Side-chain replacements in an antibody Fv modelled against a Lachnospiraceae flavodoxin

A tyrosine set among arginines and a methionine on one helix is the most distinctive residue of this site on the target, a flavodoxin from Lachnospiraceae. The site also takes in other helices and several polar loops. All structures and outcomes described here are computed, and none has been confirmed by experiment.

Target sequence: MKEKSMMRYKVVFASRTGNTELLAKKIYHAIDDPSKDIERISSSTSAFDADVYLVGFWVDRGTCSPEVMDFLDSIHNKDVILFGTCGTGQDEIYYNRLTRMISGLVPGDNRYLGTYLCQGKMPMTVRKRYEEWLKDEKMAARAEYMIRNFDEALLHPNEQDLDCAVGFVHRMLEKCSLSGGRELNTKE

Starting Fv: VH: EVQLVESGGALVQPGRSLRLSCAASGFTFSNYFMHWVRQAPGKGLEWVSGIIDNNTYIGYADSVKGRFTISRDNAKNSLYLQVNSLRAEDTALYYCVKESLGFSDDGGLPFYFDYWGQGTLVTVSS VL: DIVMTQFPLSLPVTPGEPASISCRSSQSLLDPYGNSFLDWYLQKPGQSPQLLIYLASNRASGVPDRFSGSGSGTDFTLKISRVEAEDVGVYYCMQSAYDATFGQGTRLEIK

Here is the predicted structure of the unmutated complex.
Amino acid sequence: MKEKSMMRYKVVFASRTGNTELLAKKIYHAIDDPSKDIERISSSTSAFDADVYLVGFWVDRGTCSPEVMDFLDSIHNKDVILFGTCGTGQDEIYYNRLTRMISGLVPGDNRYLGTYLCQGKMPMTVRKRYEEWLKDEKMAARAEYMIRNFDEALLHPNEQDLDCAVGFVHRMLEKCSLSGGRELNTKE
Amino acid sequence: EVQLVESGGALVQPGRSLRLSCAASGFTFSNYFMHWVRQAPGKGLEWVSGIIDNNTYIGYADSVKGRFTISRDNAKNSLYLQVNSLRAEDTALYYCVKESLGFSDDGGLPFYFDYWGQGTLVTVSS
Amino acid sequence: DIVMTQFPLSLPVTPGEPASISCRSSQSLLDPYGNSFLDWYLQKPGQSPQLLIYLASNRASGVPDRFSGSGSGTDFTLKISRVEAEDVGVYYCMQSAYDATFGQGTRLEIK
Repeated sequence: MKEKSMMRYKVVFASRTGNTELLAKKIYHAIDDPSKDIERISSSTSAFDADVYLVGFWVDRGTCSPEVMDFLDSIHNKDVILFGTCGTGQDEIYYNRLTRMISGLVPGDNRYLGTYLCQGKMPMTVRKRYEEWLKDEKMAARAEYMIRNFDEALLHPNEQDLDCAVGFVHRMLEKCSLSGGRELNTKE
Repeated sequence: EVQLVESGGALVQPGRSLRLSCAASGFTFSNYFMHWVRQAPGKGLEWVSGIIDNNTYIGYADSVKGRFTISRDNAKNSLYLQVNSLRAEDTALYYCVKESLGFSDDGGLPFYFDYWGQGTLVTVSS
Repeated sequence: DIVMTQFPLSLPVTPGEPASISCRSSQSLLDPYGNSFLDWYLQKPGQSPQLLIYLASNRASGVPDRFSGSGSGTDFTLKISRVEAEDVGVYYCMQSAYDATFGQGTRLEIK
């Protein structure tokens, strides 16, 4: 009776503007195993009812949200895959820093497999703030850049971002099927 | 790895001009704001000027305004500082500095200088 | 123009003991989201400055956890829980709310 509550895969996410939810749903559908579940993080979200956790986050000021931190801390002896969105466009240095910081929240008794990040749209309150900064001579140049990044972010996550997320997940799931043997070089 | 390599510093007489250069590698240069920070011998750090991802400047310190011009060439991964009408007080080690890439979904503009070059020395002496 | 004032300017320490450096800004560095635009840099002898702490309290990559930053608004503190020989150098605070300005520097020395 109780053995049927265990899933092979579980997608768990937090999302504020819908970007991470879009990724999470695409990833969930890309898993070719019916033993899968998807859930938005809540205080009741279980970390012991699947073998592999695919955890989705959104980036706020260089880190993930508190509910994602708490959930990651609760995962033990599992395979863990991370995916997320941020308002800043693709950048190797920044994305590597984010990956190192957020993967470091995964307890050491888990097998961390990898992290995927892409750009996502930001709320209009952000753009309105940048528009006010255009009026300040000392902030105007920075605001001009921030508005261009905001406007580019409106195009994301796009179909290429979603396709790349699917490809990433398929590569990570191949690692899960390589049972037991290989340490992943994820500290890069 | 991020590398910032400055050049163009020299010993010059007051009133002369120099062009300082910074060659950047190990990151997508065109995505980042860049800065010049200087340090007079035995003194503290002084921000000189900054530039966004194109040739729009952020600003200049009052001590150099009107005499110095910051620029960049993204095709060459290079940052420049044209230093004109040099004075004795411009004697300093000039650092090329990369600003962190910012943030994000609730719209802060925090910045900090995450990578610094080794500096190029400008000495202004008669 | 935001003036950054550090104290002390000279800080002799015995290895293994704690150290504390203060920085005060002439204006609040606080944004509406609770971030303070205050960073700490270390310039070791003969080296370029390196980032230690950003946004008042966040350690930069590779910075040992014996370094910590605290404070908000106008008053900030950098602490080293146990000073080691490689911690020698000049510590600068910098504000990034406007065009960057640095404190005068605090020279940490082993006595």

Numbering is sequential along each chain and follows no antibody scheme. Binder residues are marked VH or VL, and unmarked residues belong to the target. In the starting model, the tyrosine, Tyr145, meets CDR-H1 and CDR-H2, while CDR-H3 and the VL loops reach the surrounding surface. Each design is made from, and compared with, the template, meaning the best design up to that point.

1. VH T56S removes a methyl group from a CDR-H2 threonine that packs against Ala141. The variant, modelled in complex with the target, is seemingly a much weaker binder. It has no reliable docking arrangement, so new contacts cannot be assigned. Serine keeps the hydroxyl, which suggests that the branched shape of threonine matters, although so small a contact hardly explains so large an effect.

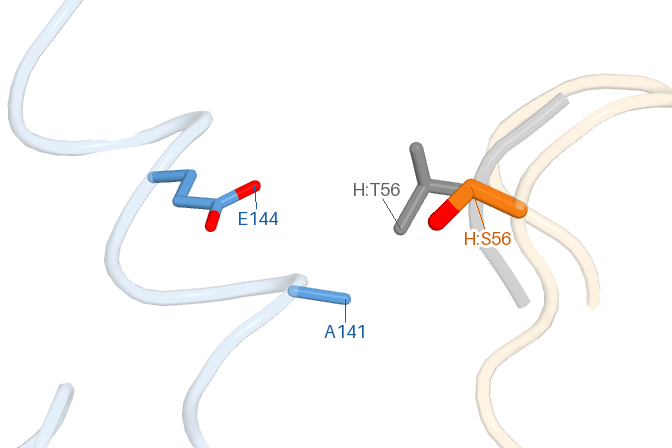
VH T56S near target Ala141 and Glu144, with the old side chain in gray, the new one in orange and target residues in blue. In every panel, a dashed line is a polar contact in that particular model; the text goes by what most predictions agree on, which may be fewer bonds.

2. VH F33H/F103Y replaces a CDR-H1 phenylalanine lying against Arg142 and Tyr145 and a CDR-H3 phenylalanine that grazes Thr88 and Tyr94. The predicted effect on binding, judged against the template, is a large reduction. The Fv cannot be placed with confidence. Both replacements add polar atoms to a hydrophobic ring, which may be costly if they are buried without partners, but their effects cannot be separated.

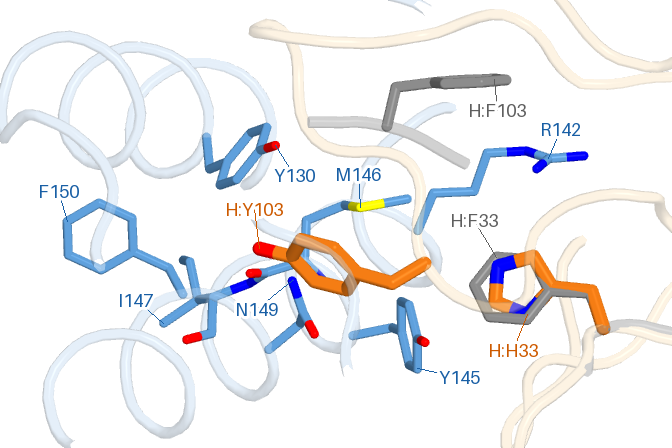
VH F33H/F103Y superposed on the template pose, with target residues including Arg142, Tyr145, Met146 and Asn149.

3. VH I52Y/G102F introduces aromatic rings at a CDR-H2 isoleucine that rests on Ala141 and a CDR-H3 glycine in faint contact with Tyr94. Against the template, the variant loses heavily on predicted affinity. No trustworthy complex emerges. Tyrosine may crowd the helix, or the loop may need the backbone freedom of glycine, and either could be enough.

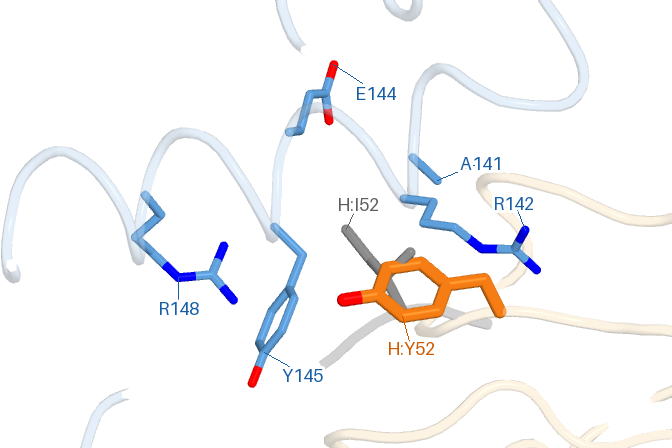
VH I52Y beside target Ala141, Arg142, Glu144, Tyr145 and Arg148.

4. VH E99L replaces the CDR-H3 glutamate that forms a salt bridge with Arg142. The replacement is predicted to be strongly unfavorable, and the binding geometry becomes uncertain. Leucine cannot pair with a guanidinium group, so the likely cost is an arginine left without its countercharge in this template.

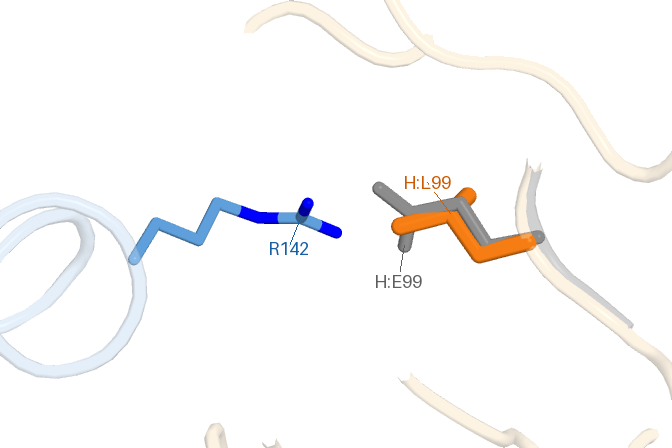
VH E99L superposed on the template pose, with target Arg142.

5. VH Y32E/T56V changes a CDR-H1 tyrosine that packs on and hydrogen bonds to Asp91, along with the threonine over Ala141. After these replacements, the expected affinity for the target is far lower. The model offers no dependable contacts. Glutamate would bring a negative charge close to Asp91, while valine keeps the shape of threonine but lacks its hydroxyl. Repulsion is plausible, though neither change is isolated.

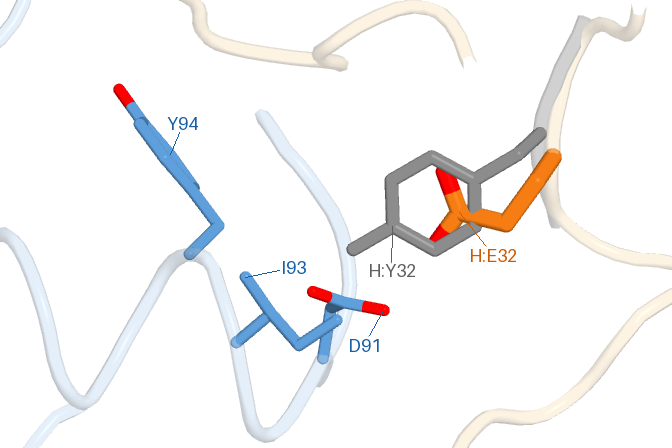
VH Y32E superposed on the template pose, with target Asp91, Ile93 and Tyr94.

6. VH Y32R puts a positive charge in place of the same tyrosine next to Asp91. In the modelled complex, this variant appears to be a far weaker binder. It does not settle into a credible pose, even though arginine could in principle pair with aspartate. Taken with design 5, this suggests that the position depends more on the flat ring and placed hydroxyl of tyrosine than on charge of either sign.

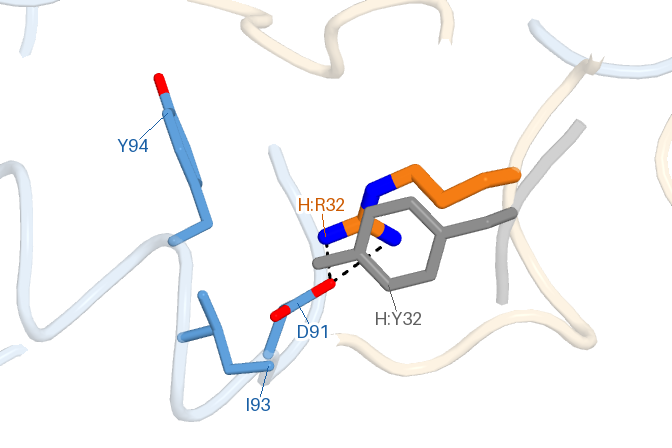
VH Y32R beside target Asp91, Ile93 and Tyr94.

7. VH F33N/G102I exchanges the ring against Arg142 and Tyr145 for a small amide, and the glycine near Tyr94 for a branched side chain. The computed effect on binding is a steep reduction from the template. The orientation of the Fv is unresolved. Lost aromatic packing would fit design 2, and a restricted loop would fit design 3, so either replacement may be responsible.

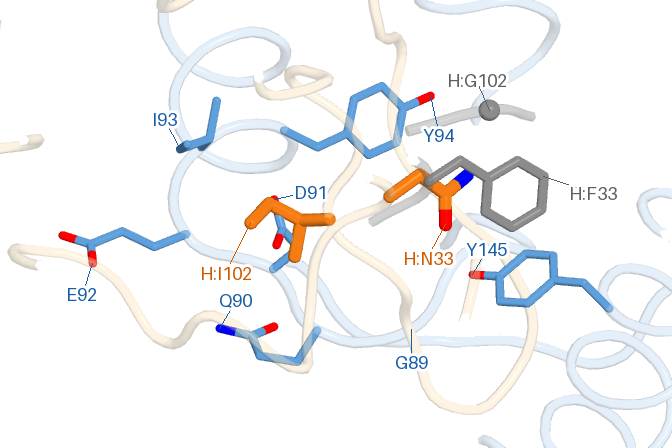
VH F33N/G102I superposed on the template pose, with the target segment from Gly89 to Tyr94 and Tyr145.

8. VH S104G with VL N35D alters a CDR-H3 serine that brushes Val59, Asp60, Arg61 and Met122, and a CDR-L1 asparagine that just reaches Arg61. Against the template, the variant loses on predicted affinity. VL Asp35 forms a salt bridge with Arg61, and VH Gly104 makes only marginal contacts. However, VL Tyr33 gives up its packing on Arg61 and its hydrogen bond to Arg129, and VH Thr56 leaves Ala141. These losses, perhaps helped by a looser CDR-H3, seem to outweigh the new ion pair.

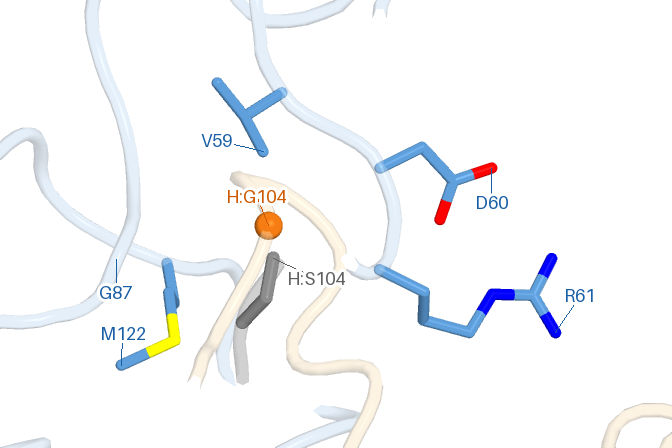
VH S104G with target Val59, Asp60, Arg61, Gly87 and Met122.

9. VH D53S/I58W changes two CDR-H2 residues: an aspartate that packs on Tyr145 and pairs with Arg148, and an isoleucine lightly touching Ala141 and Arg142. The combination is computed to be highly unfavorable. No well-defined complex results. Serine cannot keep the salt bridge and tryptophan may be too bulky against the helix, but the share of each is unknown.

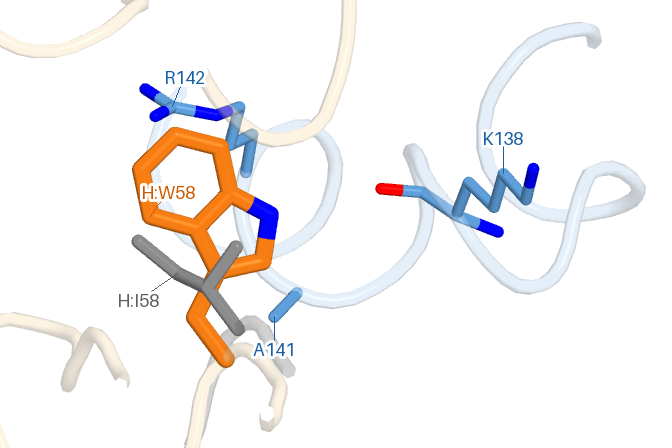
VH I58W superposed on the template pose, with target Lys138, Ala141 and Arg142.

10. VH G108T/L109F replaces a CDR-H3 glycine with no consistent target contact and the adjacent leucine, which packs against Trp133 and Met146. After these replacements, the predicted affinity is much higher, and this design becomes the template. VH Thr108 only skims Arg129, while VH Phe109 packs on Met146 but not Trp133. The contacts do not account for so large a gain. An aromatic ring suits methionine and threonine may stiffen the loop, but neither can be credited alone.

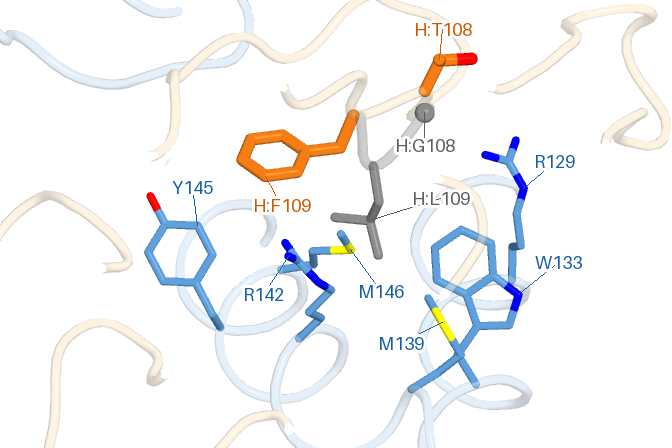
VH G108T/L109F with target residues including Arg129, Trp133, Tyr145 and Met146.

11. VH T56A, made on the new template, trims the threonine on Ala141 to a methyl side chain. Modelled with the target, the variant is seemingly a much weaker binder. Its placement is unreliable. Serine and alanine each do badly alone, as does valine in a pair, so both the branch and the hydroxyl of threonine may be needed, possibly to shape CDR-H2.

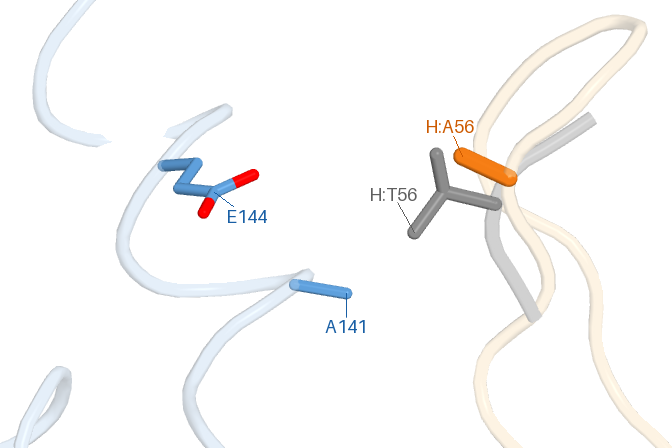
VH T56A near target Ala141 and Glu144.

12. VH F109W enlarges the ring that lies on Met146. The predicted effect on binding is about neutral, and the template keeps phenylalanine. VH Trp109 retains Met146 and also reaches Tyr145. There is evidently room in the model for a larger aromatic group, but the extra surface brings no clear return.

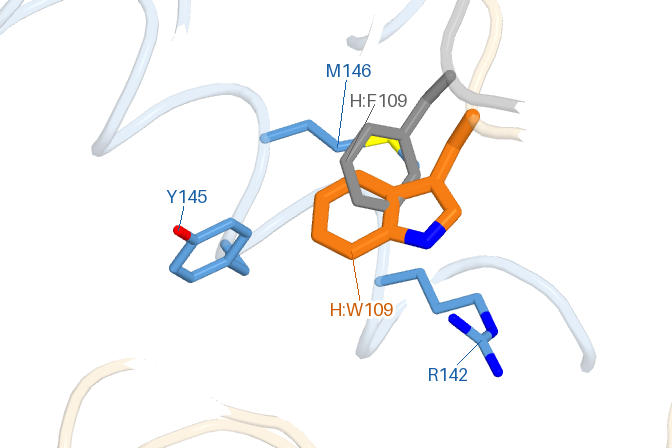
VH F109W with target Arg142, Tyr145 and Met146.

13. VH G102H/F109Y replaces the glycine that lightly touches Thr88 and Tyr94 and adds a hydroxyl to the ring on Met146. Compared with the template, the variant loses on computed affinity. VH His102 packs on Tyr94, VH Tyr109 stays on Met146, and the backbone of VH Phe103 gains a hydrogen bond to Tyr94. VH Leu101, however, shifts from Asp91 and Tyr94 to Tyr145. Every design that replaces VH Gly102 does worse, which hints that a side chain here disturbs the loop, though each also carries a second replacement.

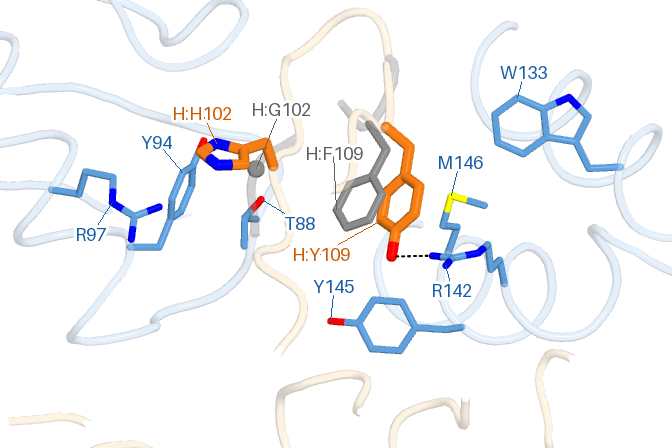
VH G102H/F109Y with target residues including Thr88, Tyr94, Tyr145 and Met146.

14. VL Y33L/N35D changes a CDR-L1 tyrosine that packs on and hydrogen bonds to Arg129, together with the asparagine at the edge of Arg61. The pair is predicted to be favorable and is carried into the template. VL Leu33 only grazes both arginines, whereas VL Asp35 packs on Arg61 and forms a salt bridge with it. In CDR-H3, VH Phe103 and VH Asp105 gain main-chain hydrogen bonds with Gly87 and Val59 respectively, and VH Asp106 meets Arg16. The same salt bridge appears in design 8, so it does not guarantee a gain. The smaller leucine may let CDR-H3 seat more closely, although the templates also differ.

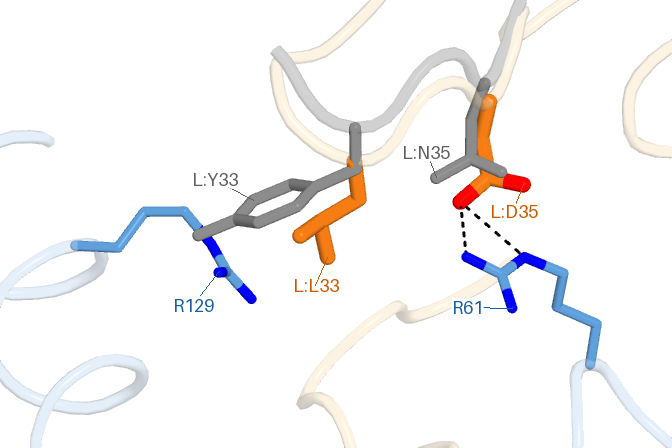
VL Y33L/N35D with target Arg61 and Arg129.

15. VH P110E replaces a CDR-H3 proline that makes no regular contact with the target. After this replacement, the predicted affinity is higher, and the design becomes the template. VH Glu110 packs on Arg61 and hydrogen bonds to Tyr94 and the backbone of Gly62. VH Ser100 gains a hydrogen bond to Arg97, and VH Leu101 gains a backbone hydrogen bond to Thr88 and packing on Tyr145. In exchange, VH Asn31 and VH Leu101 let go of Asp91, and VH Glu99 no longer pairs with Arg142. A carboxylate with ready hydrogen-bond donors probably makes better use of this position than proline can.

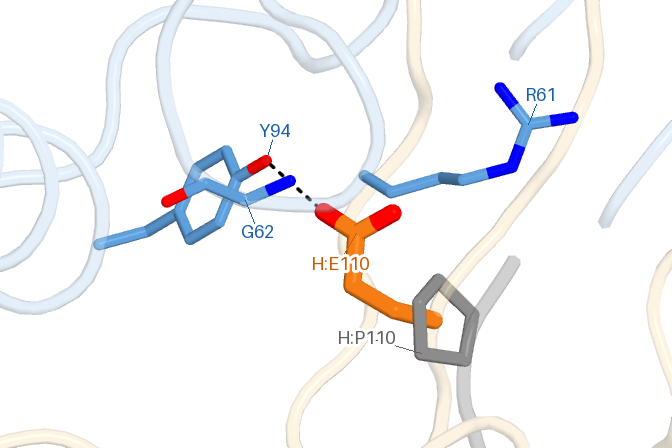
VH P110E with target Arg61, Gly62 and Tyr94.

Design 15 is the best overall, carrying VH G108T/L109F/P110E and VL Y33L/N35D. Its interface is modelled with confidence, and it is predicted to bind far better than the starting Fv.

Final Fv: VH: EVQLVESGGALVQPGRSLRLSCAASGFTFSNYFMHWVRQAPGKGLEWVSGIIDNNTYIGYADSVKGRFTISRDNAKNSLYLQVNSLRAEDTALYYCVKESLGFSDDGTFEFYFDYWGQGTLVTVSS VL: DIVMTQFPLSLPVTPGEPASISCRSSQSLLDPLGDSFLDWYLQKPGQSPQLLIYLASNRASGVPDRFSGSGSGTDFTLKISRVEAEDVGVYYCMQSAYDATFGQGTRLEIK

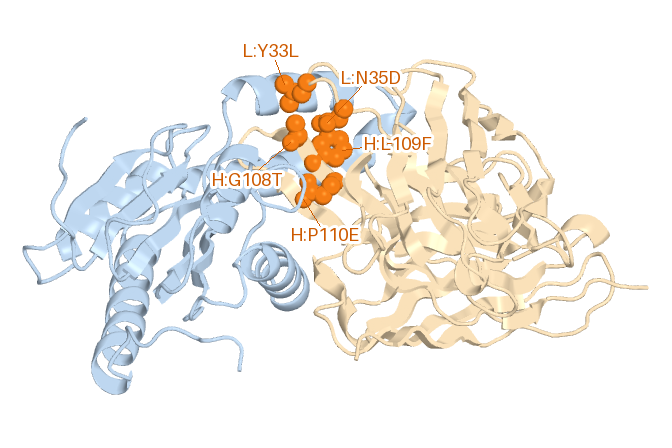
The final complex, with the target in pale blue, the binder in pale orange and side chains that differ from the start as orange spheres.

The predictions favor a binder that covers the Tyr145 helix with hydrophobic side chains and meets the surrounding arginines with carboxylates. VH Phe33 lies on Arg142 and Tyr145, while VH Phe103, VH Phe109 and VH Phe111 gather on Met146; tryptophan serves about equally at VH position 109. VH Ile52 and VH Thr56 fit over Ala141, and VH Tyr32 suits Asp91. The final salt bridges join VH Asp53 to Arg148, VH Asp106 to Arg16, VH Asp114 to Arg97, VL Asp35 to Arg61 and VL Asp99 to Arg142, although most are not tested individually.

The target loops are best matched, in these models, by a closely seated CDR-H3, with main-chain hydrogen bonds to Val59 and Gly87 and a glutamate at VH position 110. Leucine at VL position 33 accompanies that fit. The predictions argue most directly against shrinking VH Thr56, putting a charge in place of VH Tyr32, or removing an acid while it is paired with Arg142. Paired replacements also caution, less firmly, against polar residues at VH position 33, added bulk in CDR-H2, and loss of VH Gly102 or VH Ser104.